Side-chain preferences of a minibinder against ribosomal protein bL17c

A lone histidine, flanked by arginine and lysine side chains, marked one end of the binding site on large ribosomal subunit protein bL17c. Beside this basic patch lay a helical surface rich in alanine, leucine and methionine. All structures and binding effects described here were computed, not measured.

Target sequence: MRHRLSGRKLGRPTAQRMLMLRGMVTDLLRHESIRTTEAKAREVRPLAEKIITRGKHGTLHQRRQAAAFLTDDDVLRKVFDELAERYENRPGGYTRLTKLGPRKGDAAPMAVIELMP

Starting minibinder, 69 residues: PDEDEDENDPAYQEMLRELSRFLRRSFRILEDDAEFEDWVAEVREYFNARILRYIRRIWEQIQAERRAQ

Here is the predicted structure of the unmutated complex.
Amino acid sequence: MRHRLSGRKLGRPTAQRMLMLRGMVTDLLRHESIRTTEAKAREVRPLAEKIITRGKHGTLHQRRQAAAFLTDDDVLRKVFDELAERYENRPGGYTRLTKLGPRKGDAAPMAVIELMP
Amino acid sequence: PDEDEDENDPAYQEMLRELSRFLRRSFRILEDDAEFEDWVAEVREYFNARILRYIRRIWEQIQAERRAQ
């Protein structure tokens, strides 16, 4: 404890990041587009696409797995009732990431991640 | 040692409480050990070994509560 590093550790997952990503995935599926840092968008993308794939499979098991991750039951219903049908014939690639460049202030590289039409 | 492991840090304690609420909600949705293991496989990369043991302990508590009811 007395030798705890003052800076943040790079590359290590934390429970706080998981909780944040869970909310961001739910928001992406709800609004179909979110603006965030490029790094966060790259983490959100595989998680969101996996939830959509669970909806395409459509079993009760898949629904429980998605329900145990998402924060909103309305979004759960959307995934299984609407998005699954939308992407029925698409084998993958349900999202698009578009780089926006640095934001003002801290110059963090920004991006938009959105569902494909 | 994992990041943010100061057990006396109020922010760390608040994160643990939020995690516990999430886990207990999620694990009541999951039907059995097979569904739990599938859930764990999806999230394991976000947690260190200490937190994964905690996650499994919470699952066992939920299952024990189900059997007692």

In the starting model, binder helix 2 ran from target A15 and L19 to A67 and A68. Helix 3 turned E35, D38 and E42 toward the basic patch (target K50, R54, H61 and R64) and set Y46 among nonpolar residues. Each variant was made from the current lead and compared with it. Substitutions always refer to the binder.

P1E/D6Q/W39L/F47V sharply reduced predicted target engagement, and no reliable pose emerged. Binder P1 and D6 had made no lasting contact, whereas W39 had hydrogen-bonded through its backbone to target Q65 and F47 had rested on target A15 and M18. Shrinking these aromatic residues was the likeliest cause.

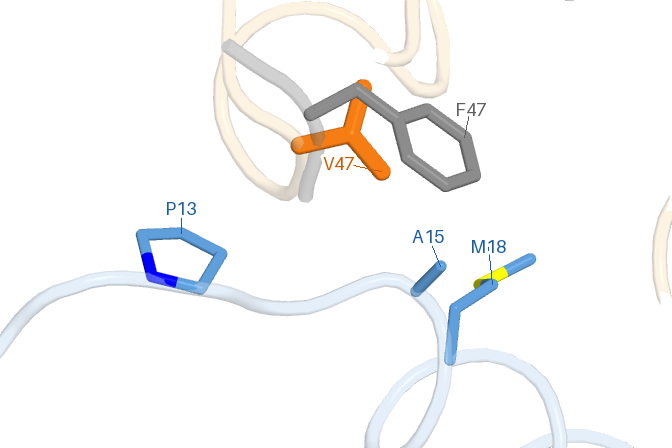
F47V laid onto the earlier pose, with the old side chain gray, the new one orange and target P13, A15 and M18 blue. Here and below, any dashes link polar atoms that lie close in one sampled model; the text follows the consensus of the predictions, so the two can differ.

With E3D/S26M/Y46V, the modelled hold on the target loosened greatly, leaving the binder's placement uncertain. Binder S26 had hydrogen-bonded to the backbone of target A68, which a methionine side chain cannot do. Valine was also probably too short to replace Y46 against target P13, M18, L21 and L47.

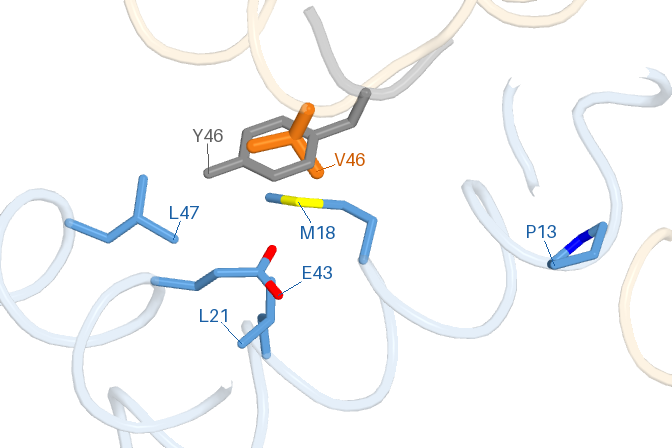
Y46V beside target P13, M18, L21 and L47.

The predicted affinity of the E3D/I29V variant came out behind the current lead. Position 3 stayed clear of the target. In helix 2, the smaller V29 exchanged packing on target R64 for A68, and binder E35 also lost its packing on R64, suggesting poorer coverage of that arginine.

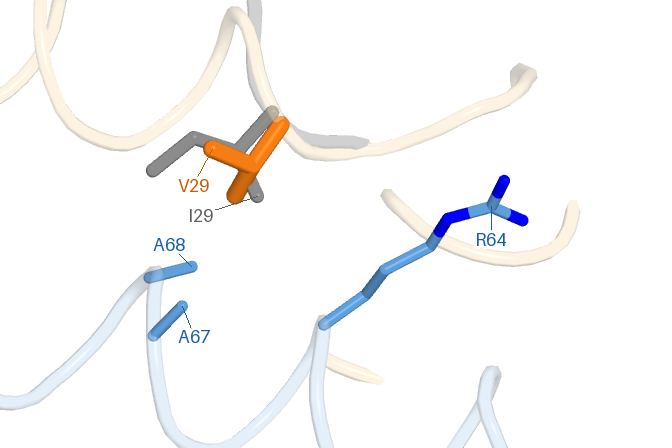
I29V beside target R64, A67 and A68.

For W39I/N48W, computed affinity was far down, with no dependable pose. The variant removed the helix 3 tryptophan next to target Q65 and placed one at a loop position that had lacked steady contact. Either the lost ring or the added bulk could have been responsible.

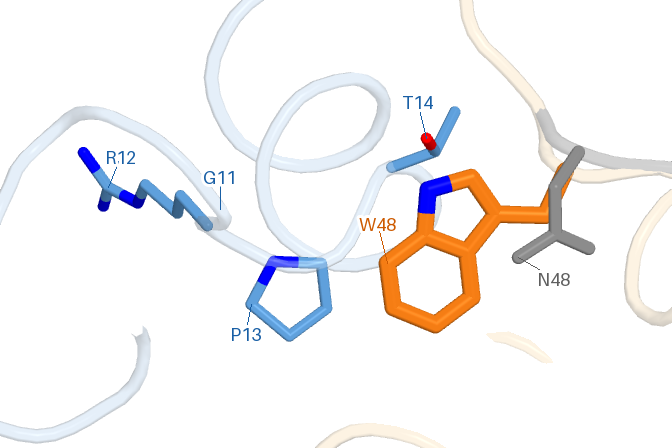
N48W near target G11, R12, P13 and T14.

P1S/D38T/W39H reduced predicted engagement. S1 remained free, and H39 kept the backbone bond to target Q65 while adding packing on A68. However, T38 lay against target Q65 without the former hydrogen bond to H61, and binder E42 lost its salt bridge to target K50. Removing an acid opposite the basic patch plausibly contributed.

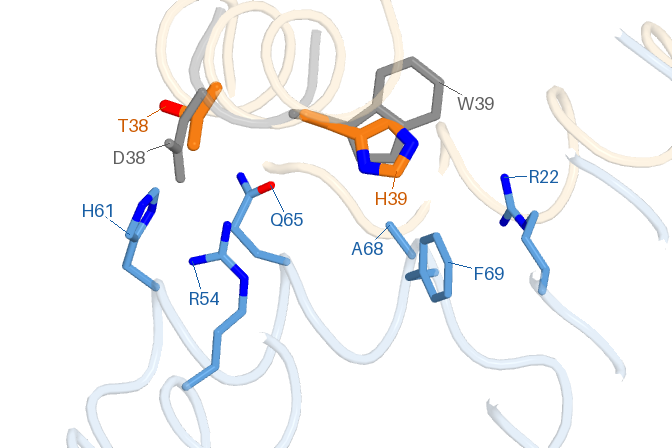
W39H and D38T with target R54, H61, Q65 and A68.

With D2Y/I29M, the modelled hold loosened. Y2 reached target G7 and R8, and binder L19 met target L19, but M29 left target R64 and binder D38 stopped packing on target H61. The new contacts apparently did not offset the losses at the basic patch.

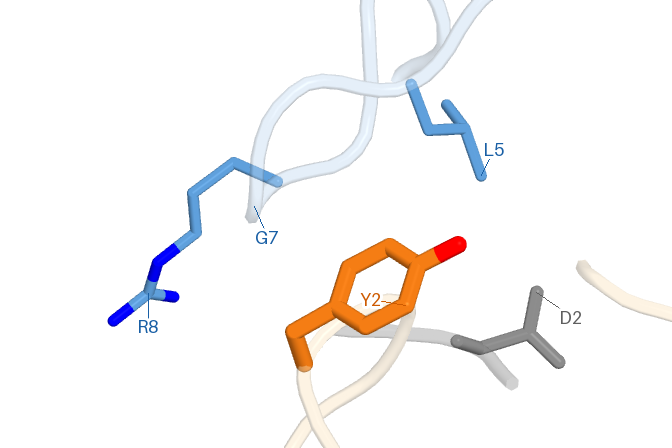
D2Y near target L5, G7 and R8, with the old binder laid onto the new pose.

The expected affinity of M15N/E35H/Y46I/N48Q came out far behind, and the complex could not be modelled with confidence. Binder M15 had covered target A15 and Q16, E35 had paired with target R64, and Y46 had lain against target M18, L21 and L47. Nonpolar packing and charge pairing probably suffered together.

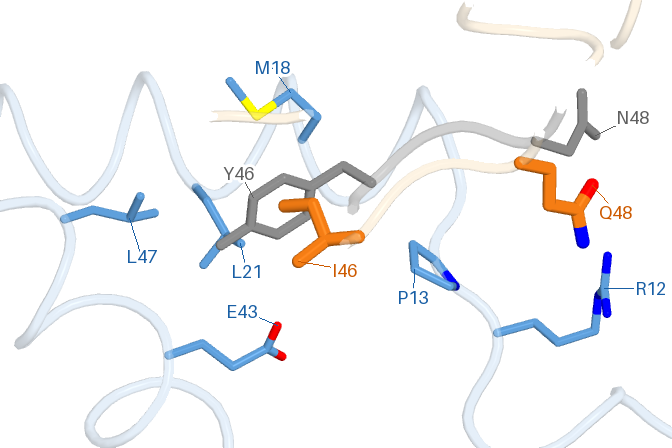
Y46I and N48Q laid onto the earlier pose, near target P13, M18, L21 and L47.

For E3D/D38E/E42D/Q61E, predicted affinity was up, and this variant replaced the starting design as the current lead. The longer E38 kept the hydrogen bond to target H61, added a salt bridge to R54 and packed on Q65. The shorter D42 still paired with target K50 and R54, and binder W39 gained packing on target A68. Since binder D3 and E61 made no steady contact, a better fit of the helix 3 acids was the likeliest explanation.

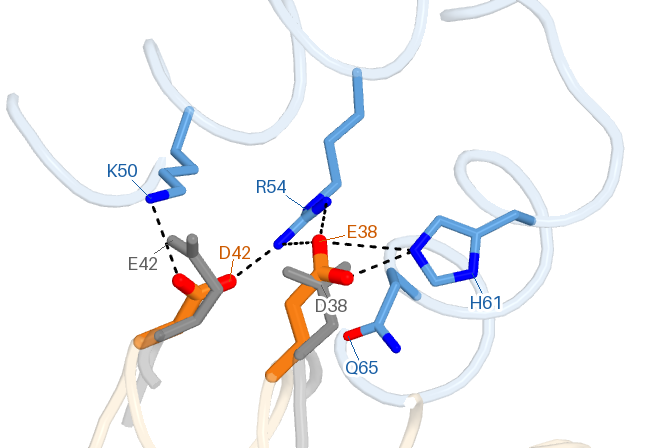
D38E and E42D facing target K50, R54, H61 and Q65.

F22W/S26W/L30V greatly reduced computed engagement and yielded no trustworthy pose. Binder F22 had lain on target L19 and R22, S26 on target A68, and L30 on target Q65 and A68. The tryptophans may have overcrowded helix 2, especially where serine had approached the target backbone closely enough to hydrogen-bond.

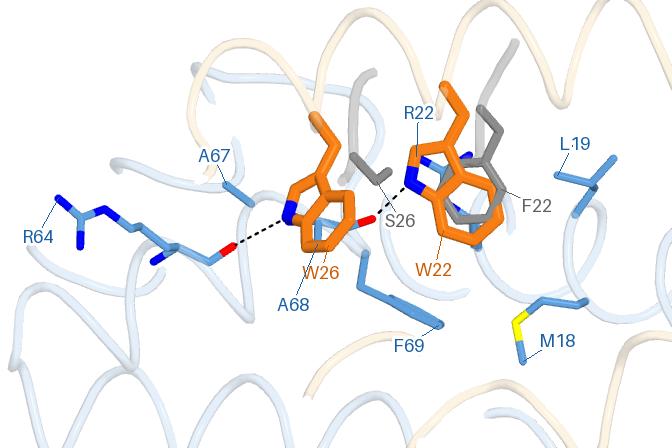
F22W and S26W with target L19, R22, A67 and A68.

With S20T/E45Q, the predicted hold tightened, and both substitutions were carried forward. Neither position, in helices 2 and 3 respectively, touched the target consistently before or after. The pose shifted and binder L19 lost packing on target A15, so the contacts did not explain the gain.

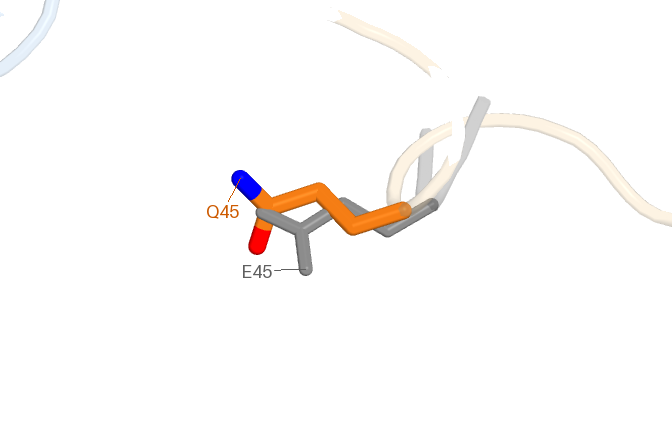
E45Q, with no target residue close enough to be drawn.

The modelled affinity of E5T/Y12Q/I29Q/E35H came out far behind the current lead. H35 kept hydrogen bonds to target H61 and Q65 but lost the salt bridge to R64, and Q29 also left that arginine as the pose shifted. Binder positions 5 and 12 made glancing contact at most, which pointed to the release of target R64 as a probable cause.

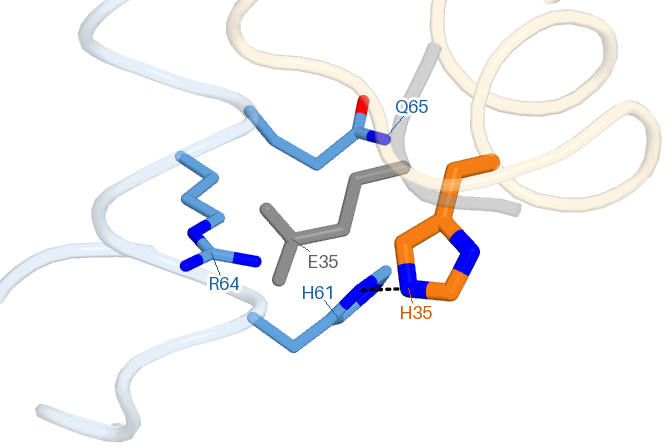
E35H beside target H61, R64 and Q65.

For E18K/L19F, computed affinity was essentially flat, and the current lead was retained. The larger F19 spread across target L10, A15, M18 and L19. Meanwhile, K18 only grazed target L19, where glutamate had packed, and binder F47 lost target A15. Gains and losses may have cancelled.

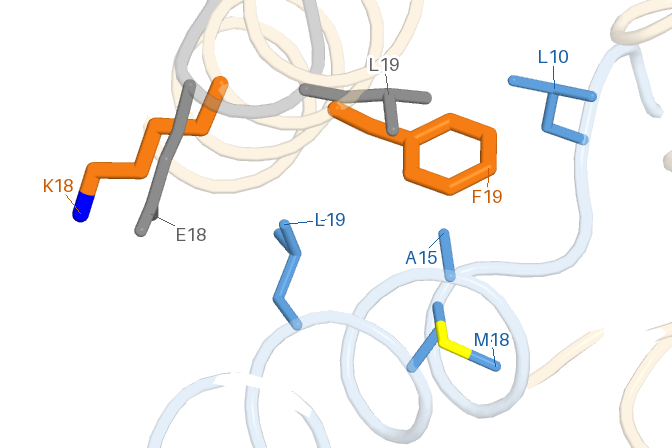
L19F and E18K with target L10, A15, M18 and L19.

A11I/E38D reduced predicted engagement. Position 11 stayed off the interface, and D38 preserved the salt bridge to target R54 and the hydrogen bond to H61. The result was consistent with a preference for glutamate at position 38, but the contacts offered no clear reason and A11I could not be excluded.

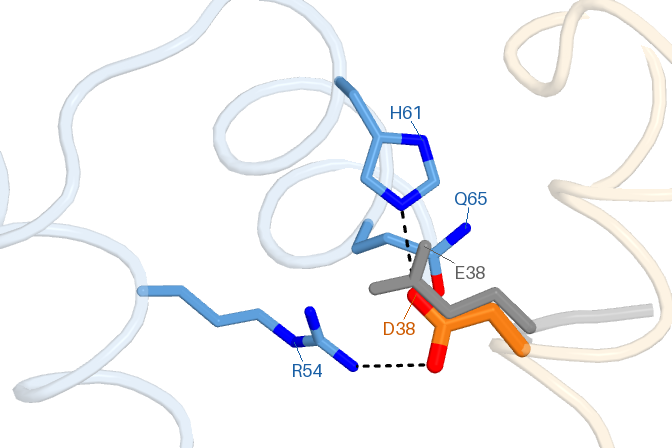
E38D facing target R54, H61 and Q65.

With D2I/F22D/Y46F, the modelled hold tightened, and the variant became the current lead. I2 packed on target K9 and G11, where aspartate had made no stable contact. Lacking the hydroxyl, F46 moved from target M18 and L21 to E43 and P46, kept L47, and formed a backbone hydrogen bond to R17. In the shifted pose, binder Y12 bonded to the backbone of target G11. These gains apparently outweighed the packing lost at position 22, where aspartate only brushed target L19 and R22.

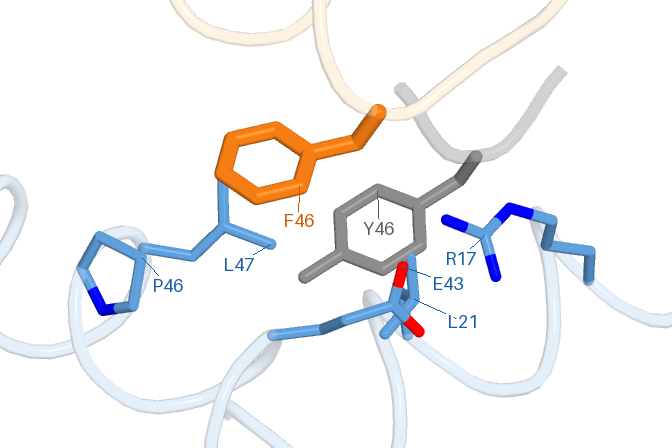
Y46F near target R17, L21, E43, P46 and L47, with the old binder laid onto the new pose.

The predicted affinity of D42E/Y54H/E61Q came out far behind. E42 kept the salt bridge to target R54 but lost that to K50, and H54 in binder helix 4 gave up the tyrosine's packing on target L10. Binder position 61 remained free. The pose shifted and binder Y12 left target G11, so weakening at both ends of the site seemed likely.

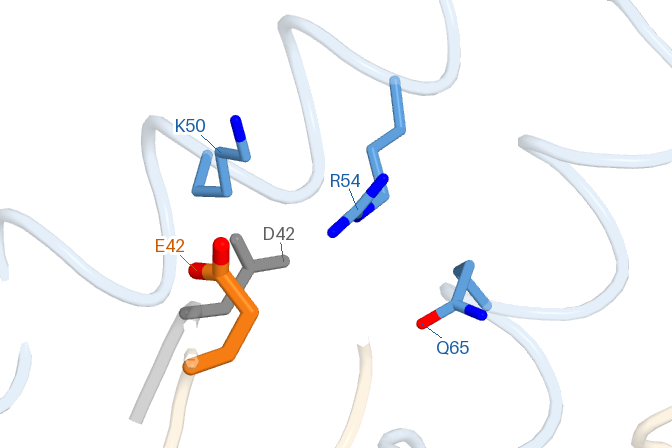
D42E facing target K50, R54 and Q65.

For I2Y/E7L/L30G, expected affinity was down steeply, and the binder adopted a different pose. I2 had packed on target K9 and G11, E7 had formed a salt bridge with that lysine, and L30 had covered target Q65 and A68. None of the replacements held a contact, suggesting that these positions had helped set the binder's orientation.

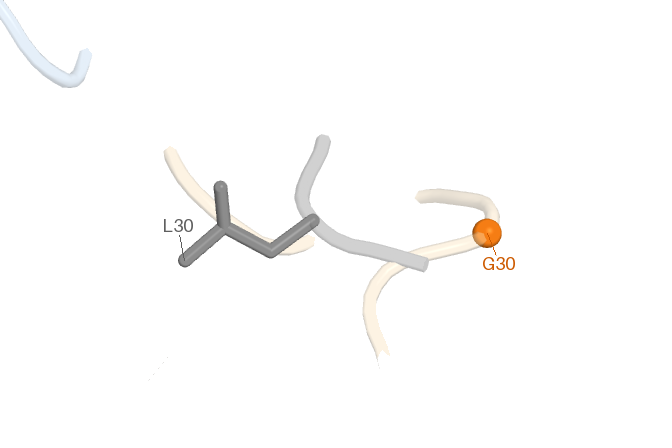
L30G, with the old binder laid onto the new pose and no target residue near enough to be drawn.

I2D/D42E/F46Y/Y54R reduced computed engagement. D2 lost target K9 and G11, E42 lost target K50, and binder R54 did not maintain the packing on target L10. Y46 returned to target L21 as the pose shifted. Any of these changes could have contributed, including the replacement of packing residues with charged ones.

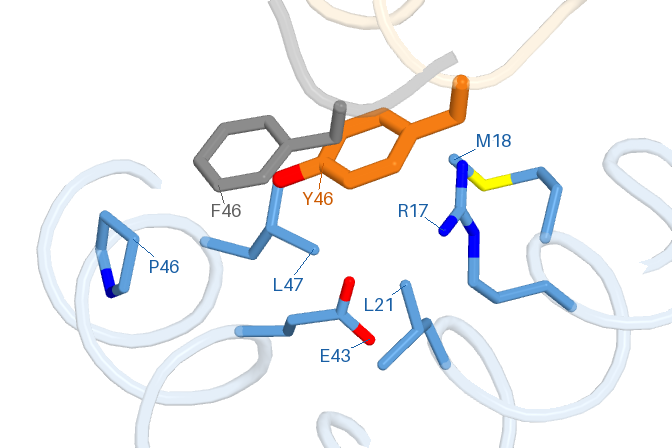
F46Y among target R17, L21, E43, P46 and L47.

With R21A/D42E/Y54H, the predicted hold loosened greatly. Binder position 21 had no steady contact in either form. Once again, E42 lacked the salt bridge to target K50, H54 missed target L10, and binder W39 came off target F69. The repetition implicated D42E, Y54H or both, without separating them.

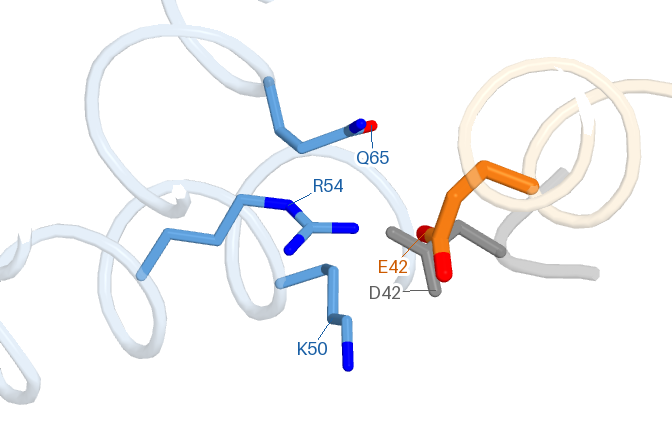
D42E beside target K50, R54 and Q65.

The best design overall was the lead established by D2I/F22D/Y46F. It carried D2I/E3D/S20T/F22D/D38E/E42D/E45Q/Y46F/Q61E relative to the start and was predicted to bind far better, with a confidently modelled interface.

Final sequence: PIDDEDENDPAYQEMLRELTRDLRRSFRILEDDAEFEEWVADVRQFFNARILRYIRRIWEEIQAERRAQ

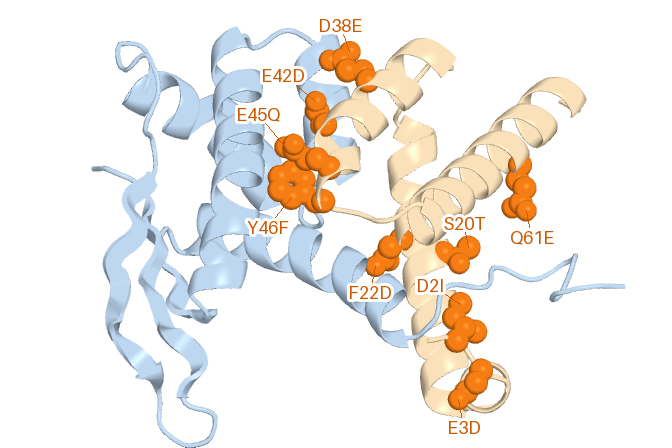
The whole final complex, with the target pale blue, the binder pale orange and side chains that differ from the start as orange spheres.

Taken together, the predictions favored acids opposite the basic patch: binder E31 and E35 at target R64, E38 at target R54 and H61, and D42 at target K50 and R54. Length appeared to matter alongside charge, with glutamate preferred at 38 and aspartate at 42. They also favored aromatic residues in and just after helix 3, with W39 on target A68 and F69, F46 on target P46 and L47, and F47 on target M18 and L21. A small S26 and aliphatic I29 and L30 suited the surface around target A67 and A68, while binder M15 and L19 covered target A15. Binder I2, E7, Y12 and Y54 engaged the target segment from K9 to R12.

The predictions disfavored variants that neutralized the acids at binder positions 35 or 38, placed aliphatic residues at 39, 46 or 47, enlarged S26, or replaced I29, L30 or Y54. Added contacts alone did not ensure better predicted binding. Because every variant combined substitutions, each single-position preference remained an inference.